Editing a minibinder against an OmpA-like domain

The starting design was a 74-residue minibinder with four strands and a helix, and it could not be placed on its target with any confidence. That target was an OmpA-like domain-containing protein from Rhodocyclales, possibly just one domain of it.

Target sequence: MLIGAITLLAACASAPPPQAGVTLAVAQIDRGVMVWLPDNILFEFGKADIDEREAAPYLDRIAQLLKDKTNRPVVLEGHSDSVGNDAVNLALSEKRAQNVRNALLARGLPADRLTARGYGKSRPLAPNDTELGRKLNRRVELIVLGETVEQLSAGEPANAFEAAFDKLRRQLELPSASGQK

Starting binder: DIKVKLIEKEDIDYKGKKLDAKLYESSDGRLRQYVVDAKTEELLFFPQAKKAKNKKERDKIVEEFRELKEKFSR

A model of the two together, with the target as the first chain:
Amino acid sequence: MLIGAITLLAACASAPPPQAGVTLAVAQIDRGVMVWLPDNILFEFGKADIDEREAAPYLDRIAQLLKDKTNRPVVLEGHSDSVGNDAVNLALSEKRAQNVRNALLARGLPADRLTARGYGKSRPLAPNDTELGRKLNRRVELIVLGETVEQLSAGEPANAFEAAFDKLRRQLELPSASGQK
Amino acid sequence: DIKVKLIEKEDIDYKGKKLDAKLYESSDGRLRQYVVDAKTEELLFFPQAKKAKNKKERDKIVEEFRELKEKFSR
Repeated sequence: MLIGAITLLAACASAPPPQAGVTLAVAQIDRGVMVWLPDNILFEFGKADIDEREAAPYLDRIAQLLKDKTNRPVVLEGHSDSVGNDAVNLALSEKRAQNVRNALLARGLPADRLTARGYGKSRPLAPNDTELGRKLNRRVELIVLGETVEQLSAGEPANAFEAAFDKLRRQLELPSASGQK
Repeated sequence: DIKVKLIEKEDIDYKGKKLDAKLYESSDGRLRQYVVDAKTEELLFFPQAKKAKNKKERDKIVEEFRELKEKFSR
């Protein structure tokens, strides 16, 4: 009678630790709170398929946040860099946004809170003329409409919300700016 | 279509960590900065974008960004 133990061991081996180390990059924007989710975390390379091993800790955290901190509508917007065929990029970004929506539905969010749309290359976050800018543009934006970073971060242990300058400094172990002389 | 232009960058080196800080301006008038680890390109700092209502406010935001290197160099 070790079937249950074998199942448990397999689950433990396949469950990366989604502990306090998951950090969400967020920004307060006019429409609400935008969570930036890069393609290389969410998707298998070059595909719209969710890379569950890499993406699950982020999607789980986001789903928990959306259930616990807000009832606001959520928009998922897919984006690409400027490389390649425009129509292909638009279709891929649409499918990617929809697949993130489906992953959040599977995590118990109600369908009427979630909409998904692709923009292809039309809404860059950074210039496309460097690889870093293209990497930043290859993303899904999750936008919590009409919400504030303050409301979403209330009571959360300090992961993944907009990092204040002092928080960034502490993460890098830089000398305190309290010597503001 | 919103277009984005890199307007400032700072290379920051502190205790052996190399950071790239960049300031962008979008065609809708927002200024956004971020800091990445220069080796891994991990996004480390992505603060709220600021919308400047005039040139004076824009220049202040640019100057605050330029001060990042000085603040980290101590």

All structures and outcomes here were computed, and none was measured. Each variant was built on the best design so far, called the baseline, and compared with it.

Variant 1. The edits were F to G at position 46, in the binder's fourth strand, and F to H at position 72, in its helix. Neither phenylalanine had a reliable target partner. The pair was predicted to make a looser binder than the baseline and was dropped. The variant had no dependable placement either, so contacts could not explain the result.

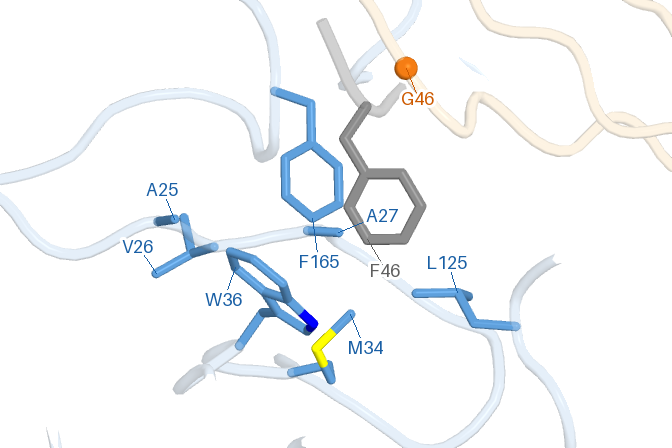
F to G at position 46, with the old side chain in gray, the new one in orange, and target residues including M34, W36 and F165 in blue. Throughout, dashed lines are the polar contacts of just the one model drawn; the discussion ignores those that don't recur across predictions.

Variant 2. Four edits came together: Y to E at position 34 in the third strand, T to E at position 40 and L to I at position 43 in a loop, and F to I at position 46. No contacts could be assigned to the old residues. The computed outcome was weaker binding, so the baseline stayed. The binder's placement remained uncertain, leaving no structural explanation.

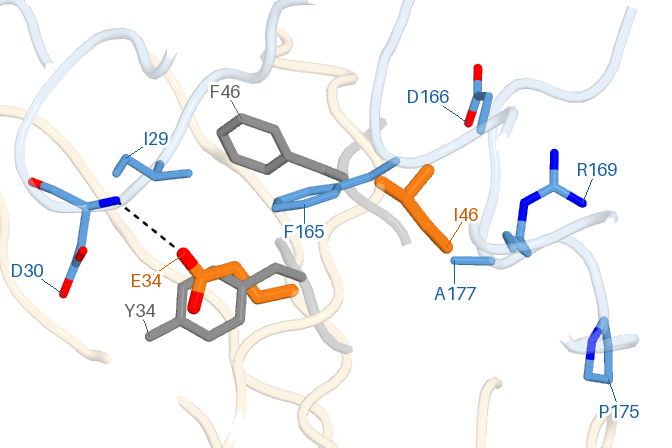
F to I at position 46 and Y to E at position 34, with the old binder laid onto the new pose and target I29, D30, F165 and R169 drawn.

Variant 3. This paired Y to M at position 34 with F to L at position 72, again replacing residues with no trustworthy contacts. The variant was expected to bind far more strongly and became the baseline. The binder now had a defined pose, with its M34 grazing target A126, L132 and L136 and its L72 resting on target L172. Flexible, nonpolar side chains may have suited these leucine-rich patches better than rings did, though neither edit was tested alone.

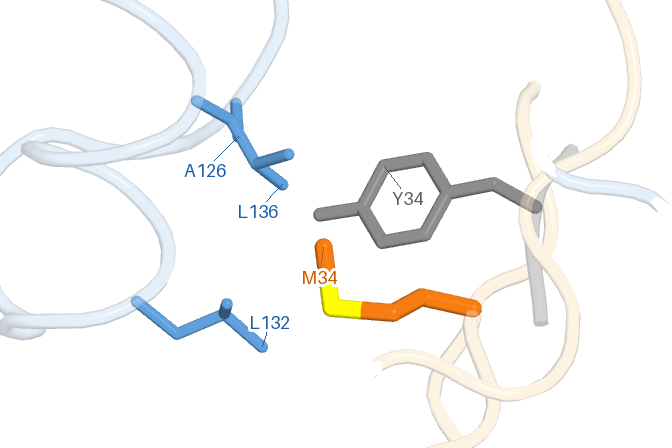
Y to M at position 34, beside target A126, L132 and L136.

Variant 4. K to Y at position 22, in the second strand, came with three fourth-strand edits: L to I at position 44, F to K at position 45 and F to I at position 46. Binder K22 had no steady partner, L44 shared a backbone hydrogen bond with target L168, and F45 lay against target L168 and R169. Binder F46 touched target L125, L136 and F165, with a backbone hydrogen bond to the last. The set was predicted to make a tighter binder and was carried forward. In a shifted pose, binder Y22 met target L132, I44 met target F165 and L168, and I46 met target W36, while K45 made no lasting contact. Binder V4, M34 and E41 also settled onto target L125, L136 and L132, respectively. Broader coverage of hydrophobic surface probably helped, but no single edit could take the credit.

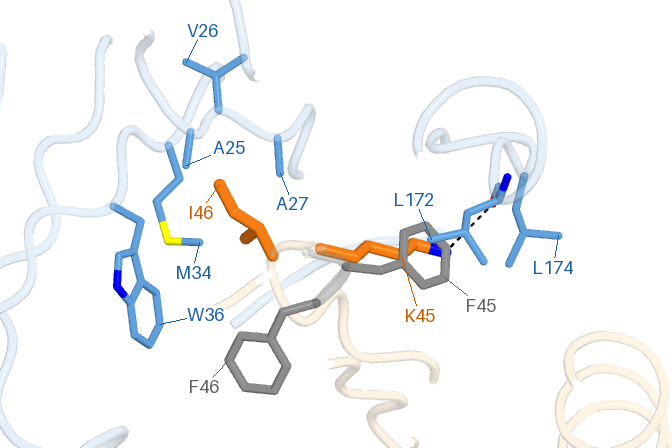
F to I at position 46 and F to K at position 45, with the old binder laid onto the new pose and target A25, A27, M34, W36 and L172 drawn.

Variant 5. The only edit was R to F at position 32, in the third strand, where the arginine lay against target L125. Modelled binding came out far weaker, and the baseline was kept. The binder no longer had a reliable pose. A ring might seem a natural partner for leucine, but this site apparently favored arginine's flexible reach or its charged tip.

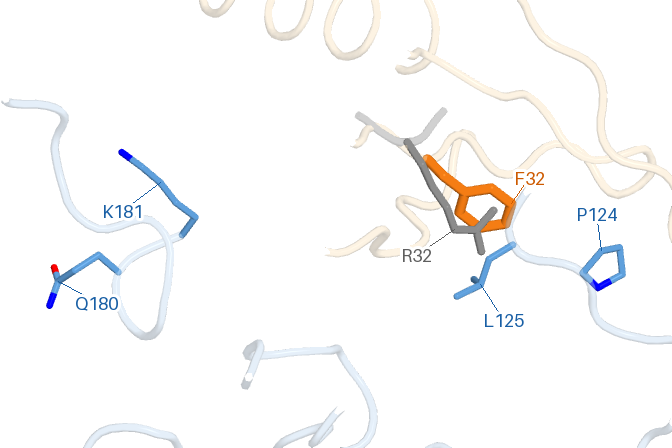
R to F at position 32, with target P124, L125, Q180 and K181.

Variant 6. This combined D to A at position 1, L to F at position 19, R to K at position 32 and L to A at position 72. On the target, the aspartate had touched S122, the first leucine L168, the arginine L125, and the second leucine L168 and L172. Much weaker binding was expected, and the edits were discarded. As the pose moved, binder A72 lost steady contact, A1 only brushed target S122, and I2 lost its backbone hydrogen bond to that serine. Binder F19 still met target L168, K32 hydrogen-bonded to the target L125 backbone, and K45 gained target F165. Losses near both ends of the binder plausibly outweighed those gains.

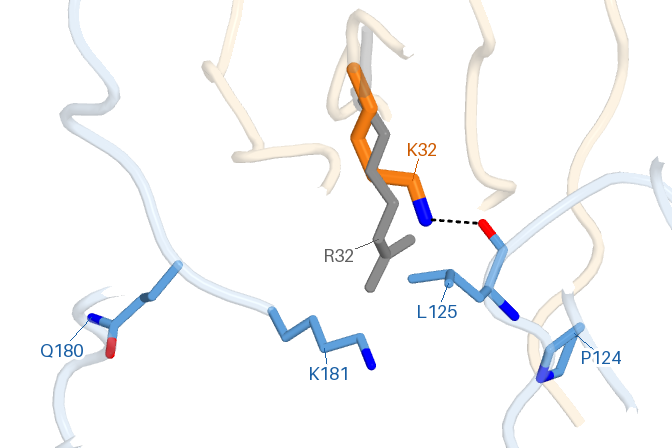
R to K at position 32, with target P124, L125, Q180 and K181.

Variant 7. The edits were D to A at position 1, V to W at position 4, E to W at position 41 and K to L at position 71. Binder D1 had touched target S122, V4 in the first strand had nestled against target P124 through P127, and E41 had met target L132. Binder K71 had no regular partner. The combination was predicted to make a far looser binder and was set aside. No convincing pose remained. Tryptophan may have been too bulky for valine's place against the target loop, although the other edits could have contributed.

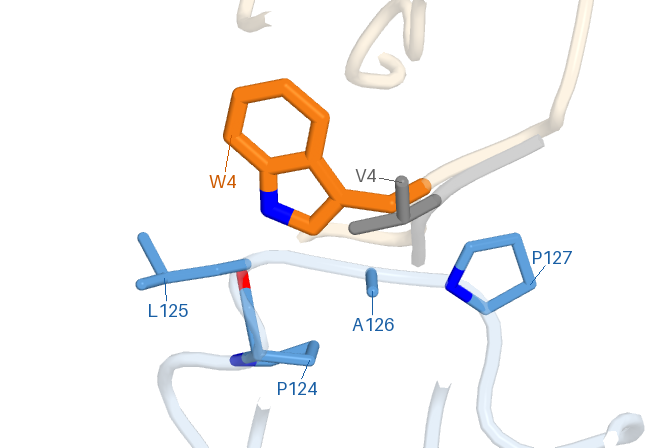
V to W at position 4, with the variant laid onto the earlier pose beside target P124, L125, A126 and P127.

Variant 8. R to V at position 32 replaced the arginine resting on target L125 with a short, branched side chain. The computed result was far weaker binding, so arginine stayed. The valine only skimmed that leucine, and the pose shifted. Binder P47 gained target L125, but I46 lost target W36 and L72 lost target L168. This suggested that the arginine helped hold an orientation on which other contacts depended.

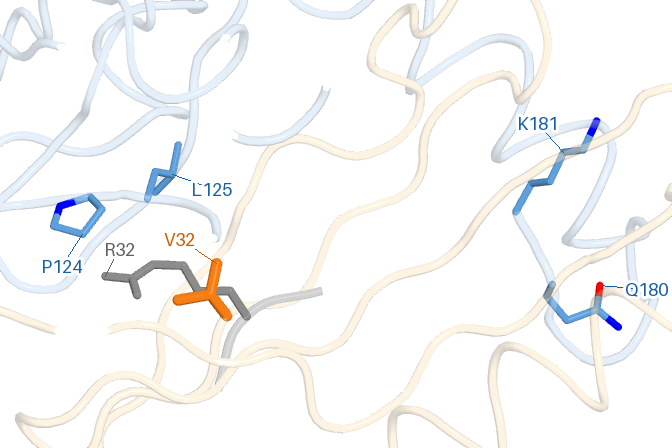
R to V at position 32, with target P124, L125, Q180 and K181.

Variant 9. R to F at position 32 was paired with A to I at position 49, in a loop. The arginine had contacted target L125, and the alanine had shared a backbone hydrogen bond with target Q180. The variant was expected to bind much more weakly and was not kept. It could not be placed reliably. Phenylalanine alone had done the same, so it was probably sufficient cause, and the isoleucine offered no rescue.

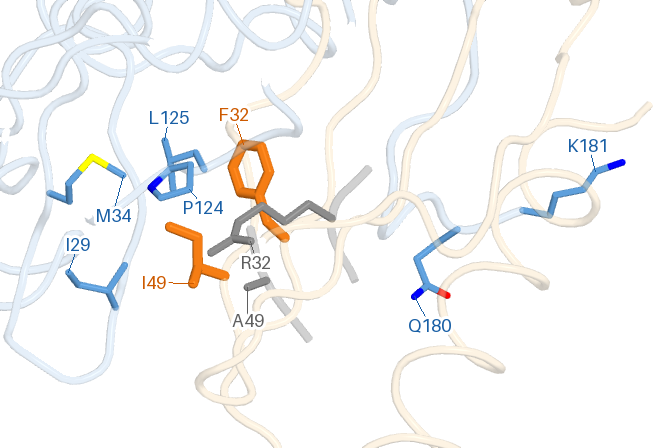
A to I at position 49 and R to F at position 32, with target residues including I29, M34, L125 and Q180.

Variant 10. This brought together D to Y at position 1, V to W at position 36, E to R at position 41 and Q to T at position 48. Binder D1 had touched target S122, V36 and E41 had both met target L132, and Q48 had brushed target A27, Q28 and G179. The edits were predicted to loosen binding greatly, and the baseline stood. The pose became uncertain. Crowding around target L132 was one possible cause, but there were no contacts to confirm it.

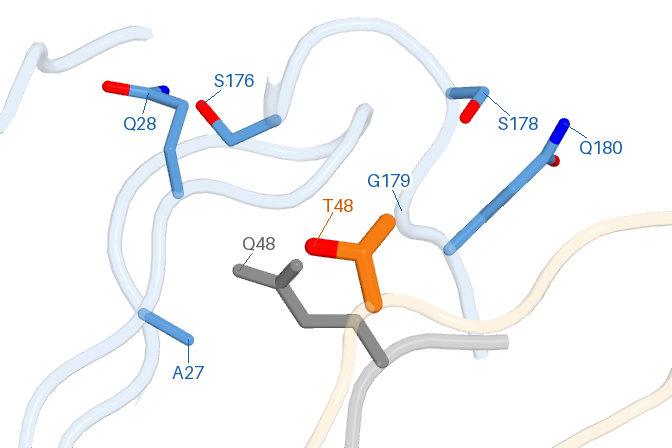
Q to T at position 48, with the variant laid onto the earlier pose near target A27, Q28, G179 and Q180.

Variant 11. The single edit was P to N at position 47, in the fourth strand, where proline had no consistent target contact. Modelled binding was far tighter, and this became the baseline. Binder N47 lay against target F165 in an adjusted pose. Binder K45 also reached that ring, L43 met target A25, and R32 hydrogen-bonded to the target L125 backbone, while V36 eased off target L132 and I44 left target L168. Proline restricts the backbone and lacks an amide hydrogen, so replacing it may have let the strand settle, with asparagine's own contact adding to the benefit.

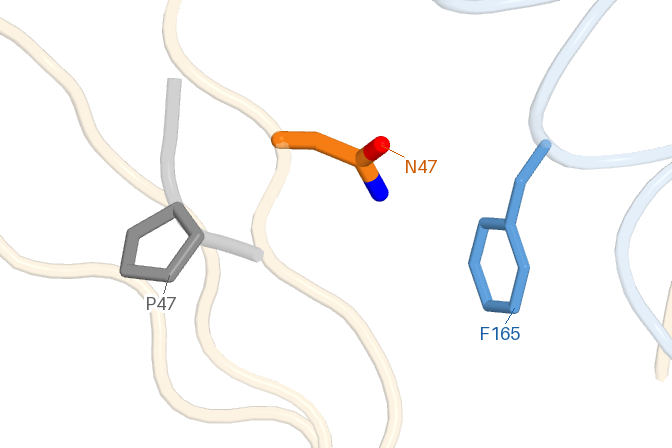
P to N at position 47, with the old binder laid onto the new pose beside target F165.

Variant 12. K to L at position 45 came with F to V at position 65, in the helix. The lysine had leaned on target F165, while the binder's phenylalanine had no steady partner. Binding was expected to be on par with the baseline, which was retained. Binder L45 kept the F165 contact, V65 stayed unengaged, and V36 regained target L132 as the pose moved. Lysine's hydrocarbon stem perhaps already supplied what leucine could offer.

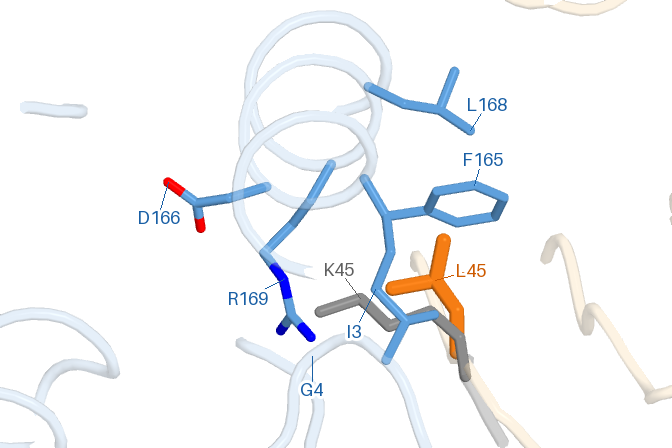
K to L at position 45, with target residues including F165, D166, L168 and R169.

Variant 13. The edits were V to A at position 36, which had grazed target L132, and N to H at position 47, which had rested on target F165. They were predicted to make a much looser binder and were dropped. Binder A36 had no stable contact, and H47 only brushed target R169. The pose changed, separating binder M34 from target L136 and binder L68 from target L168. Histidine may have fitted poorly beside target F165, but its effect could not be separated from the alanine's.

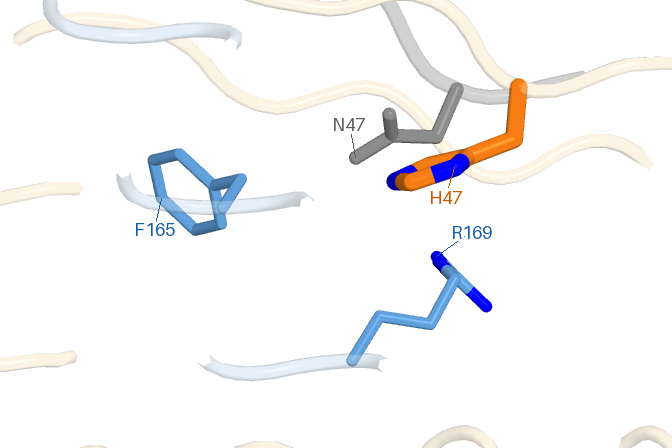
N to H at position 47, with target F165 and R169.

Variant 14. L to Y at position 72 changed a helix residue that by now sat against target A164 and F165. Computed binding was about the same, and leucine stayed. In a shifted pose, the tyrosine lightly touched target A164 and K167. The contacts did not explain why this lighter touch carried no clear cost.

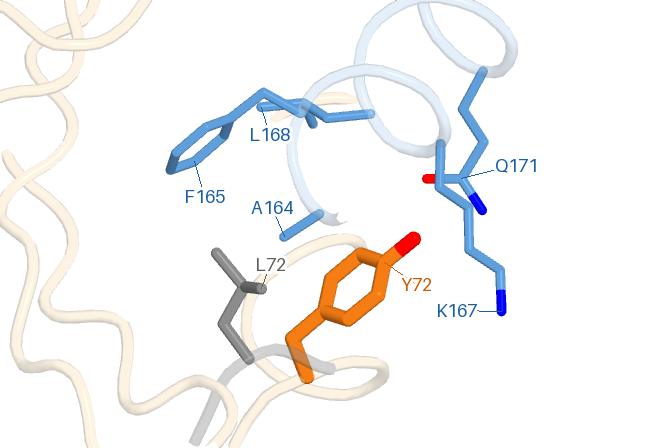
L to Y at position 72, with target A164, F165, K167, L168 and Q171.

Variant 15. K to L at position 50 replaced a loop lysine that had skimmed target D30 and S176. The variant was expected to bind about as well as the baseline and was not adopted. The leucine settled on target S176 and A177, and as the pose moved, binder Y14 met target L168 and hydrogen-bonded to target Q171. However, binder K15 approached the like-charged target K167, R30 lost its salt bridge to target D30, R32 lost its hydrogen bond to target L125, and K45 left target F165. Gains and losses probably cancelled.

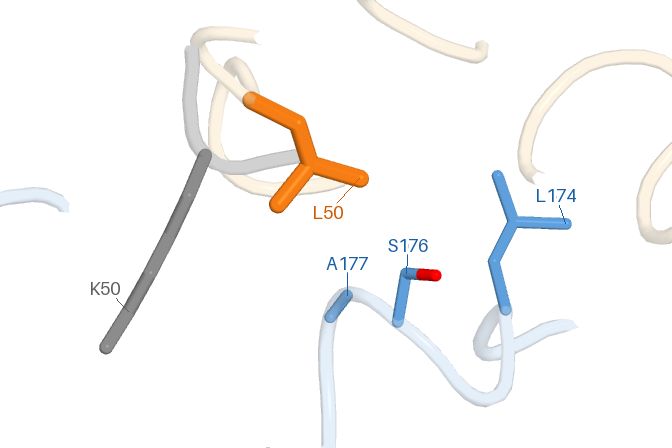
K to L at position 50, with the old binder laid onto the new pose near target L174, S176 and A177.

The best design was variant 11, which carried the edits of variants 3 and 4 along with its own. It had a confidently modelled interface and was predicted to bind far better than the start.

Final binder: DIKVKLIEKEDIDYKGKKLDAYLYESSDGRLRQMVVDAKTEELIKINQAKKAKNKKERDKIVEEFRELKEKLSR

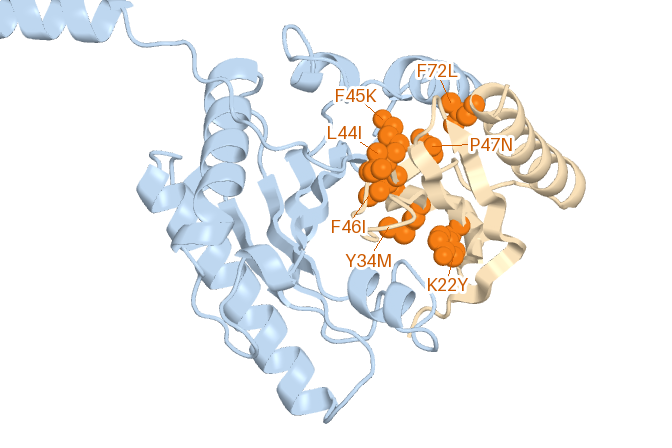
The whole final complex, with the target in pale blue, the binder in pale orange, and side chains that differ from the start as orange spheres.

For this target, the predictions favored covering several hydrophobic patches at once. The target loop from P124 to P127 took a compact valine at binder position 4, supported by Y24 and a long arginine at 32. Target L132 and L136 took an aromatic Y22 and a flexible M34, respectively, and the target surface around A25 and W36 took aliphatic L43 and I46. Target F165 was a hub, surrounded by binder V35, K45, N47, L68 and L72. Asparagine was strongly preferred to proline at 47, whereas 45 tolerated leucine and 72 tolerated tyrosine. Polar contacts completed the interface, with salt bridges from binder D1 and R30 to target K121 and D30, and a backbone hydrogen bond from binder I2 to target S122.

The predictions argued most clearly against phenylalanine or valine at binder position 32. With less certainty, because these edits came in groups, they also disfavored lysine at 32, tryptophan at 4, 36 or 41, histidine at 47, alanine at 36 or 72, and replacing the aspartate at 1. Added hydrophobic bulk alone was not enough, and the favored side chains were those that appeared to let the binder reach all these patches in one pose.